The binder covers a surface of strands and loops on a DUF1902 domain-containing protein from Pseudomonadota. This patch mixes aromatic and acidic side chains and includes the end of the chain.

Target: MLRIFYMDDCEWWIGDATEAEMIAAFQDEYGEREGMEDEVYALSDDLLDSTPFYYDENDLSLTRTFREQLALEDHNDPTPRLFAGTEW

Starting nanobody: QVQLQESGGGLVQAGGSLRLSCTASGRTSGIYIVGWFRQAPGKEREFVATVGWSGGNTDYADSVKGRFTISRDNAKNTVYLQMNSLKPEDTAVYYCAARGPSGPGLGGKSAYWGQGTQVTVSS

This is the structural model for those sequences.
């Protein structure tokens, strides 16, 4: 089952994987970082339902929840991958 | 849906200090990170500092580290930029920006921007 993970200050990832597997994939992409086990977590139901996902670069009033965006993702692809971010 | 209002700019002599404020109004529940950018005449807008909307996780441009401090007042929906030891090179229009989580490929395009406040540092 796909889940959404908070990875660090700037990124959430999606995957059907353990926390350790999500961390390994993140580090494969960006390089090793210490202490990720203390910061990474799967999002609770409350956070899935309350976190806005901005999907339209031309209209910032258009959002859906992380849960709604999760429902639109390819649930046949378990691969850990970027879901959303806040970096400039 | 979110309005950002900067204030606190002005004219100051080199070595002086200013404190900028950015107050957010509207649907602020969608804001996750806020920061300051600046643009001098004839130059591109550049990053200055950011802080997470809930506090913590500050980051600074190398050119301002040790001189500028970003902070947040949770009760007032306001972010501050304390600017000390100002130099003529800090002269610019300073912009407040805020954004929330967006999908891959949107990058900084999903940000709200204030109108800017002028900071002028004289020799």

Every structure and binding effect here is computed, not measured. Numbering is sequential along each chain, not by an antibody scheme, and all mutations are in the binder.

## Step 1: Positions 102 and 110

Problem: In CDR3, S102 rests on target Y54 and pairs backbones with target G85, while S110 grazes target Y54 and L60. What does S102->R + S110->T do?

Solution: The pair is predicted to be damaging, and no reliable pose emerges. Arginine may crowd the backbone pairing, though neither mutation is isolated.

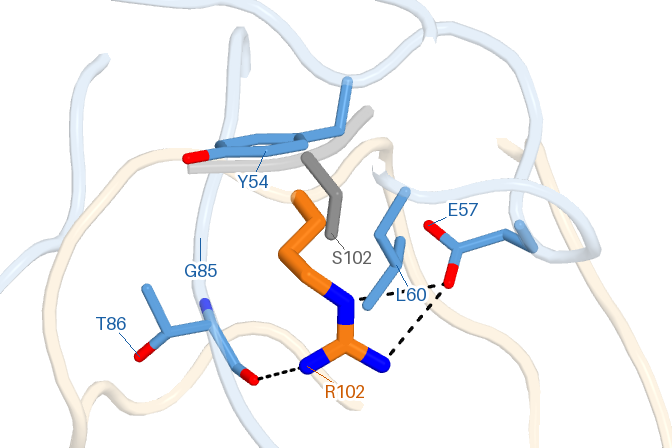
S102->R near target Y54 and G85, with the old side chain gray, the new one orange and target residues blue. Here and below, any dashes link polar atoms that lie close in one sampled model; the text goes by what most predictions agree on, which may be fewer bonds.

## Step 2: Positions 101 and 102

Problem: Beside S102, P101 lies against target W12, Y54, F66 and T86 and pairs backbones with Y54. How does P101->D + S102->K fare?

Solution: A large loss is predicted, with no dependable placement. Aspartate probably suits this aromatic cluster badly, but lysine may contribute.

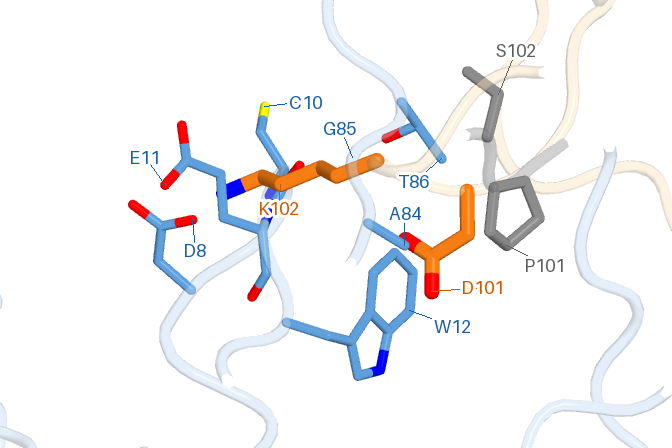
P101->D + S102->K, overlaid on the earlier pose near target W12 and G85.

## Step 3: Positions 104 and 112

Problem: In CDR3, P104 touches target L82, and Y112 lies on target L60, hydrogen-bonding to its backbone. What follows from P104->W + Y112->K?

Solution: This is a far poorer predicted binder, its pose uncertain. Tryptophan may be too bulky, or lysine a poor substitute for the ring on L60.

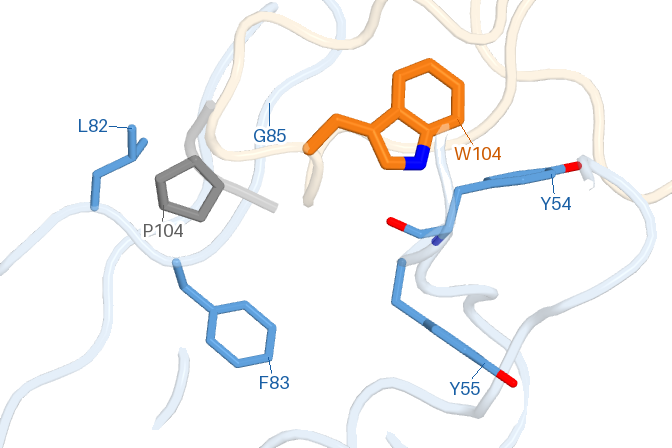
P104->W, overlaid on the earlier pose near target Y55 and L82.

## Step 4: Positions 99 and 103

Problem: CDR3's R99 contacts target T86 and W88 and hydrogen-bonds to the G85 and E87 backbones. G103 pairs backbones with target Y54. What about R99->K + G103->P?

Solution: The pair is expected to enhance affinity and becomes the best design so far. K99 lies along target T86, E87 and W88, keeping the E87 bond. P103 trades the backbone bond for contact with target F53 and Y55. Binder T50 and S102 gain hydrogen bonds to target W88 and G85, respectively. Proline may stiffen the loop, but the credit cannot be divided.

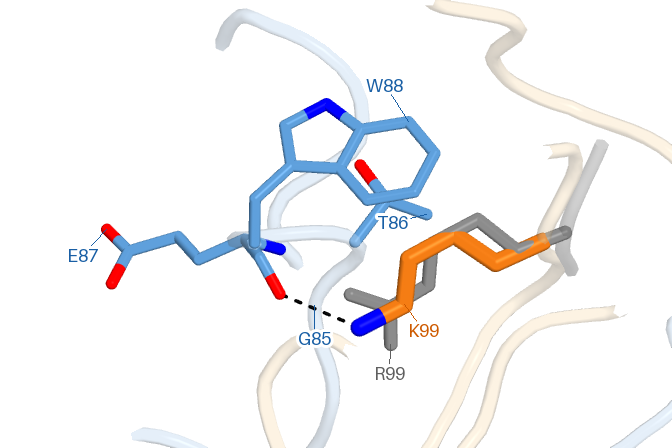
R99->K beside target G85, T86, E87 and W88.

## Step 5: Positions 100 and 101

Problem: G100 skims target Y54, G85 and T86, while P101 still meets target W12, Y54 and F66. How does G100->A + P101->N compare?

Solution: Predicted affinity falls sharply, and the pose is unreliable. Both polar replacements for P101 accompany large losses, suggesting that its nonpolar ring matters, although neither comes alone.

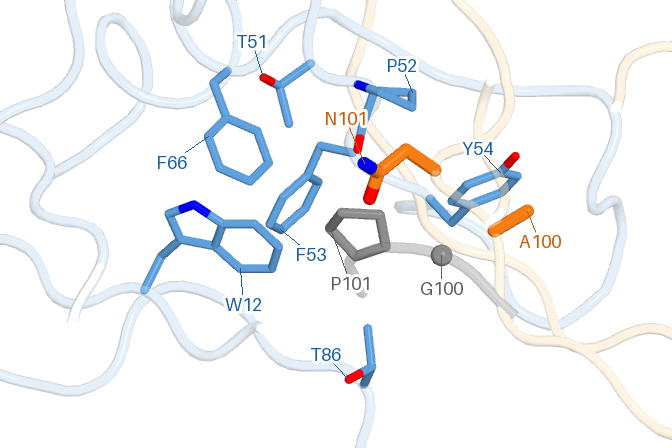
G100->A + P101->N, overlaid on the earlier pose near target W12, Y54 and F66.

## Step 6: Position 103

Problem: P103 sits against target F53 and Y55. What happens with P103->F?

Solution: The variant is expected to be a much weaker binder and cannot be placed with confidence. Glycine and proline both fit here, so phenylalanine is probably too large or distorts the loop.

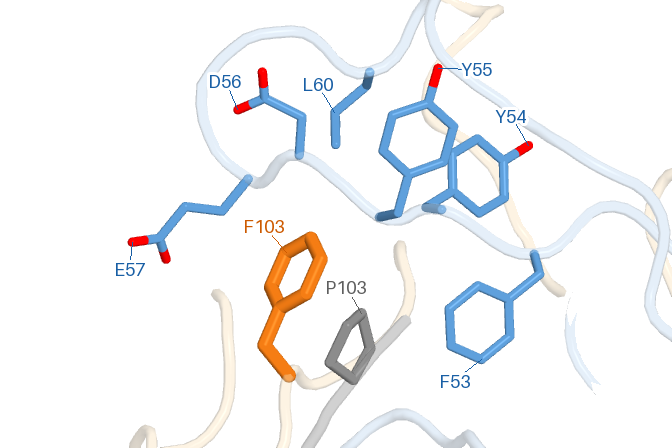
P103->F near target F53, Y54 and Y55.

## Step 7: Position 33

Problem: In CDR1, I33 presses on target T86 and W88. What does trimming one carbon with I33->V do?

Solution: It is predicted to be advantageous and is carried forward. Valine keeps both contacts. Binder T50 and A111 now pack against target W88, and binder R27 hydrogen-bonds to target Y54, though P103 leaves target Y55. The smaller side chain may let W88 settle more snugly.

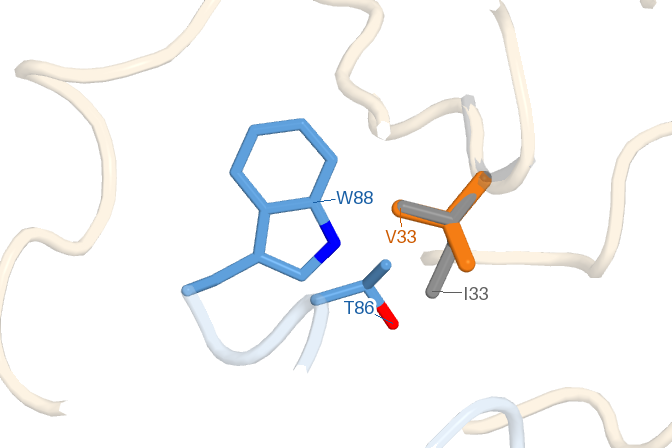
I33->V beside target T86 and W88.

## Step 8: Positions 102 and 107

Problem: S102 bonds to target G85 through both backbone and side chain, and G107 brushes target E87 and W88. How does S102->A + G107->S fare?

Solution: The result is a predicted loss. A102 keeps only the backbone pairing, and S107 makes no lasting contact. Losing either the hydroxyl or glycine's flexibility could be responsible.

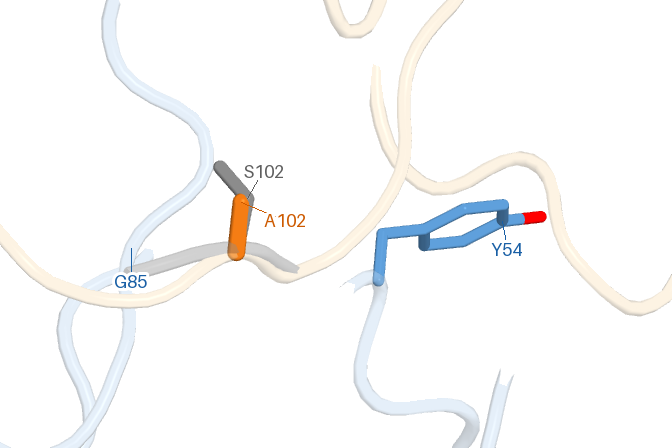
S102->A near target Y54 and G85.

## Step 9: Positions 32 and 57

Problem: CDR1's Y32 covers target C10, W12 and P52, and CDR2's N57 hydrogen-bonds to target D9. What comes of Y32->V + N57->H?

Solution: Together they are expected to reduce affinity. V32 exchanges target P52 for T86, H57 loses the D9 bond, and binder R27 and G30 lose their bonds to target Y54. The missing hydrogen bonds plausibly explain the decline.

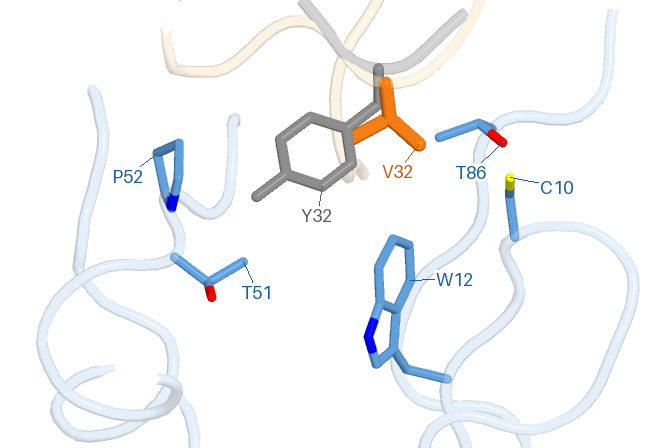
Y32->V among target C10, W12, P52 and T86.

## Step 10: Positions 102 and 108

Problem: S102 holds target G85, while G108 only just reaches target W88. What is the effect of S102->A + G108->R?

Solution: The pair is predicted to be tolerated, leaving the best design so far unchanged. A102 retains the backbone pairing, and R108 leans on W88. This casts suspicion on G107->S in step 8, unless arginine offsets a cost of alanine.

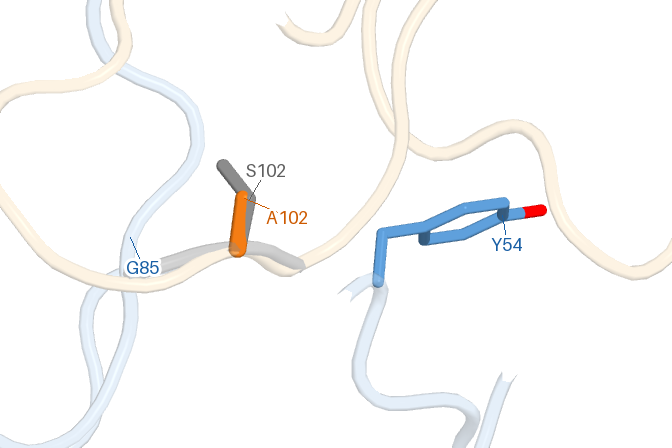
S102->A beside target Y54 and G85.

## Step 11: Positions 106 and 110

Problem: CDR3's L106 rests on target E57, and S110 lightly touches target L60. What does L106->R + S110->G bring?

Solution: Predicted affinity holds about level, and neither mutation is kept. R106 forms a salt bridge with target E57, contacts D56 and bonds to the Y54 and Y55 backbones, while G110 stays peripheral. Binder R27 and S102 each lose a hydrogen bond, perhaps cancelling any benefit.

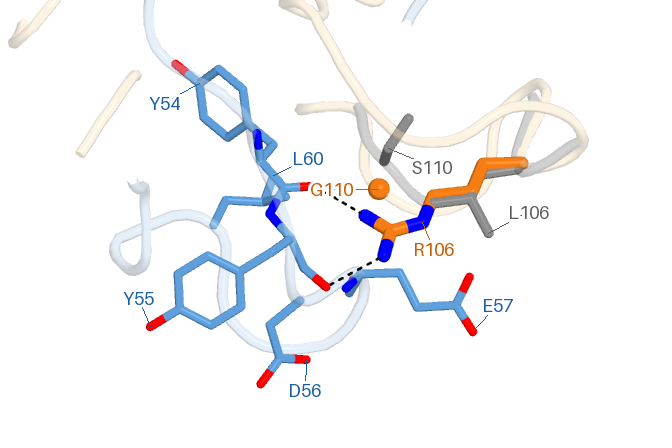
L106->R + S110->G near target Y54, Y55, E57 and L60.

## Step 12: Position 106

Problem: L106 lies against target E57. How does L106->R behave alone?

Solution: It is predicted to be neutral and is not retained. The salt bridge and the bond to target Y55 return, but binder S102 again loses its side-chain bond. An exposed charge pair may barely repay the cost of shedding water.

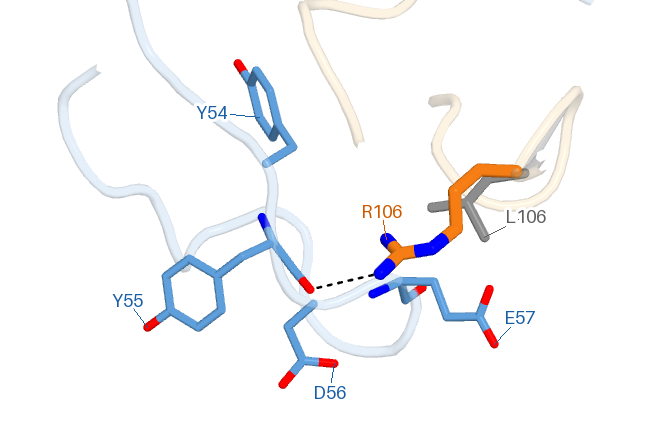
L106->R beside target Y55, D56 and E57.

## Step 13: Positions 32 and 34

Problem: Y32 spans target C10, W12 and P52, while V34 hardly meets target W88. What about Y32->F + V34->M?

Solution: This is a much poorer predicted binder. F32 keeps only W12, M34 remains marginal, and binder R27 loses its bond to target Y54. Tyrosine's hydroxyl may help position CDR1, or methionine may disturb the nanobody's core.

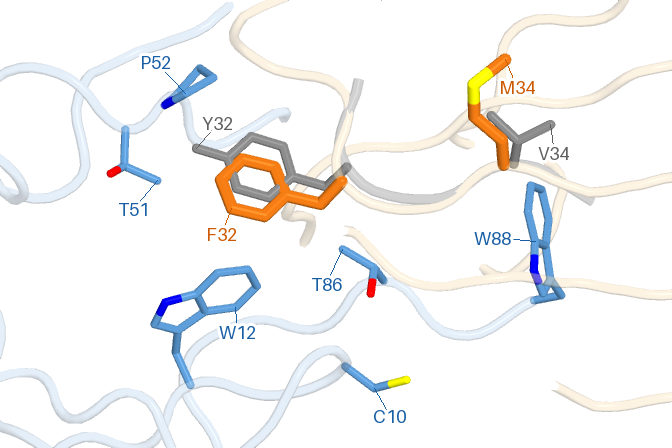
Y32->F + V34->M near target C10, W12, P52 and W88.

## Step 14: Position 102

Problem: S102 makes two hydrogen bonds to target G85. What does S102->Y do?

Solution: It is predicted to be strongly damaging. Y102 keeps the backbone pairing, contacts target G85 and T86 and bonds to the E87 backbone, but binder Q1 and Y32 lose target S61 and C10, respectively. With the arginine, lysine and alanine variants, this suggests that bulk here shifts the binder unfavorably.

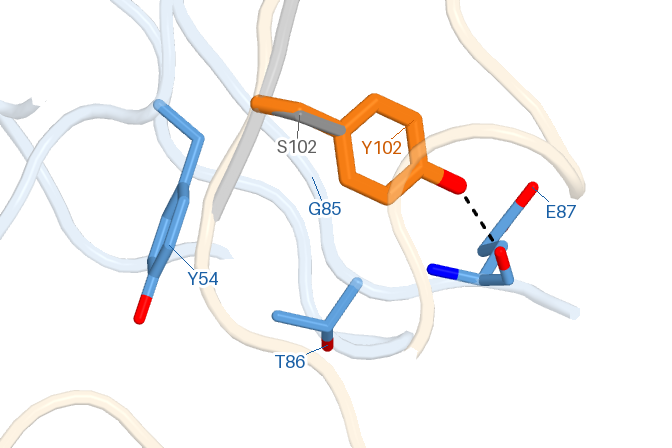
S102->Y beside target G85, T86 and E87.

## Step 15: Positions 27 and 111

Problem: CDR1's R27 hydrogen-bonds to target Y54 and the L60 backbone, and CDR3's A111 touches target W88. How does R27->T + A111->E fare?

Solution: A large predicted loss follows. T27 has no stable contact, while E111 still meets W88. Threonine seems too short to bridge the gap, and glutamate may be unwelcome on this acidic target.

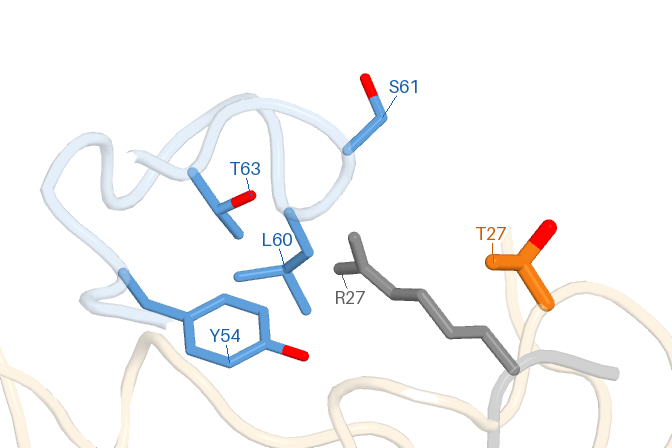
R27->T near target Y54, L60 and S61.

## Step 16: Position 110

Problem: S110 skims target L60. What does S110->G do alone?

Solution: The mutation is predicted to be tolerated but is not kept. Glycine also just grazes L60, so the serine side chain apparently adds little.

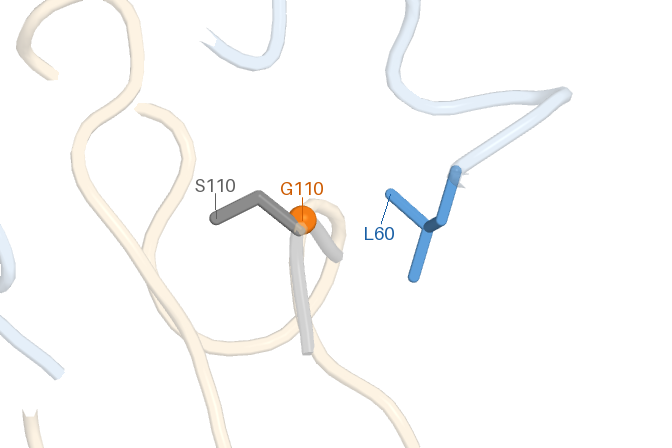
S110->G near target L60.

## What this target wants

The best design overall carries I33->V + R99->K + G103->P and is expected to be a far stronger binder than the start, with a confidently modelled interface.

Final nanobody: QVQLQESGGGLVQAGGSLRLSCTASGRTSGIYVVGWFRQAPGKEREFVATVGWSGGNTDYADSVKGRFTISRDNAKNTVYLQMNSLKPEDTAVYYCAAKGPSPPGLGGKSAYWGQGTQVTVSS

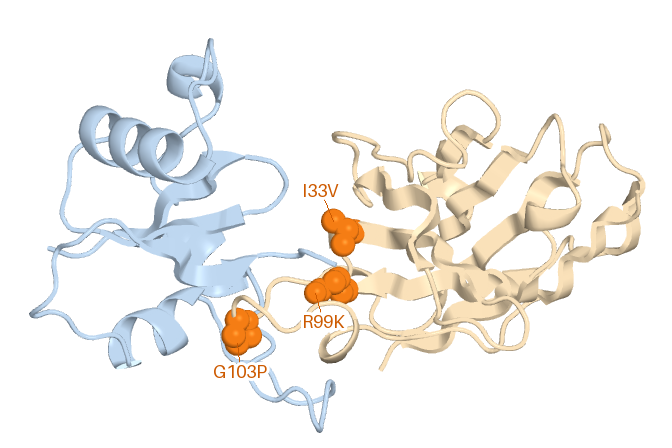
The final complex, with the target pale blue, the binder pale orange and side chains that differ from the start as orange spheres.

The predictions favor a compact CDR3 core: P101 against target W12, Y54 and F66, a small residue at 102 pairing with target G85, and prolines at 103 and 104 against target F53 and L82. Target W88 is best surrounded by binder V33, F37, T50, A97, A111 and the long stem of K99. Around the rim, the predictions favor keeping binder R27, Y32, N57 and Y112, which meet target Y54, W12, D9 and L60, respectively, although each is changed only alongside another mutation.

They argue most directly against large rings at binder 102 and 103, and more tentatively against polar residues at 101, bulk at 104 and acid at 111. Binder positions 106 and 110 allow some freedom, but an added salt bridge to target E57 brings no predicted gain.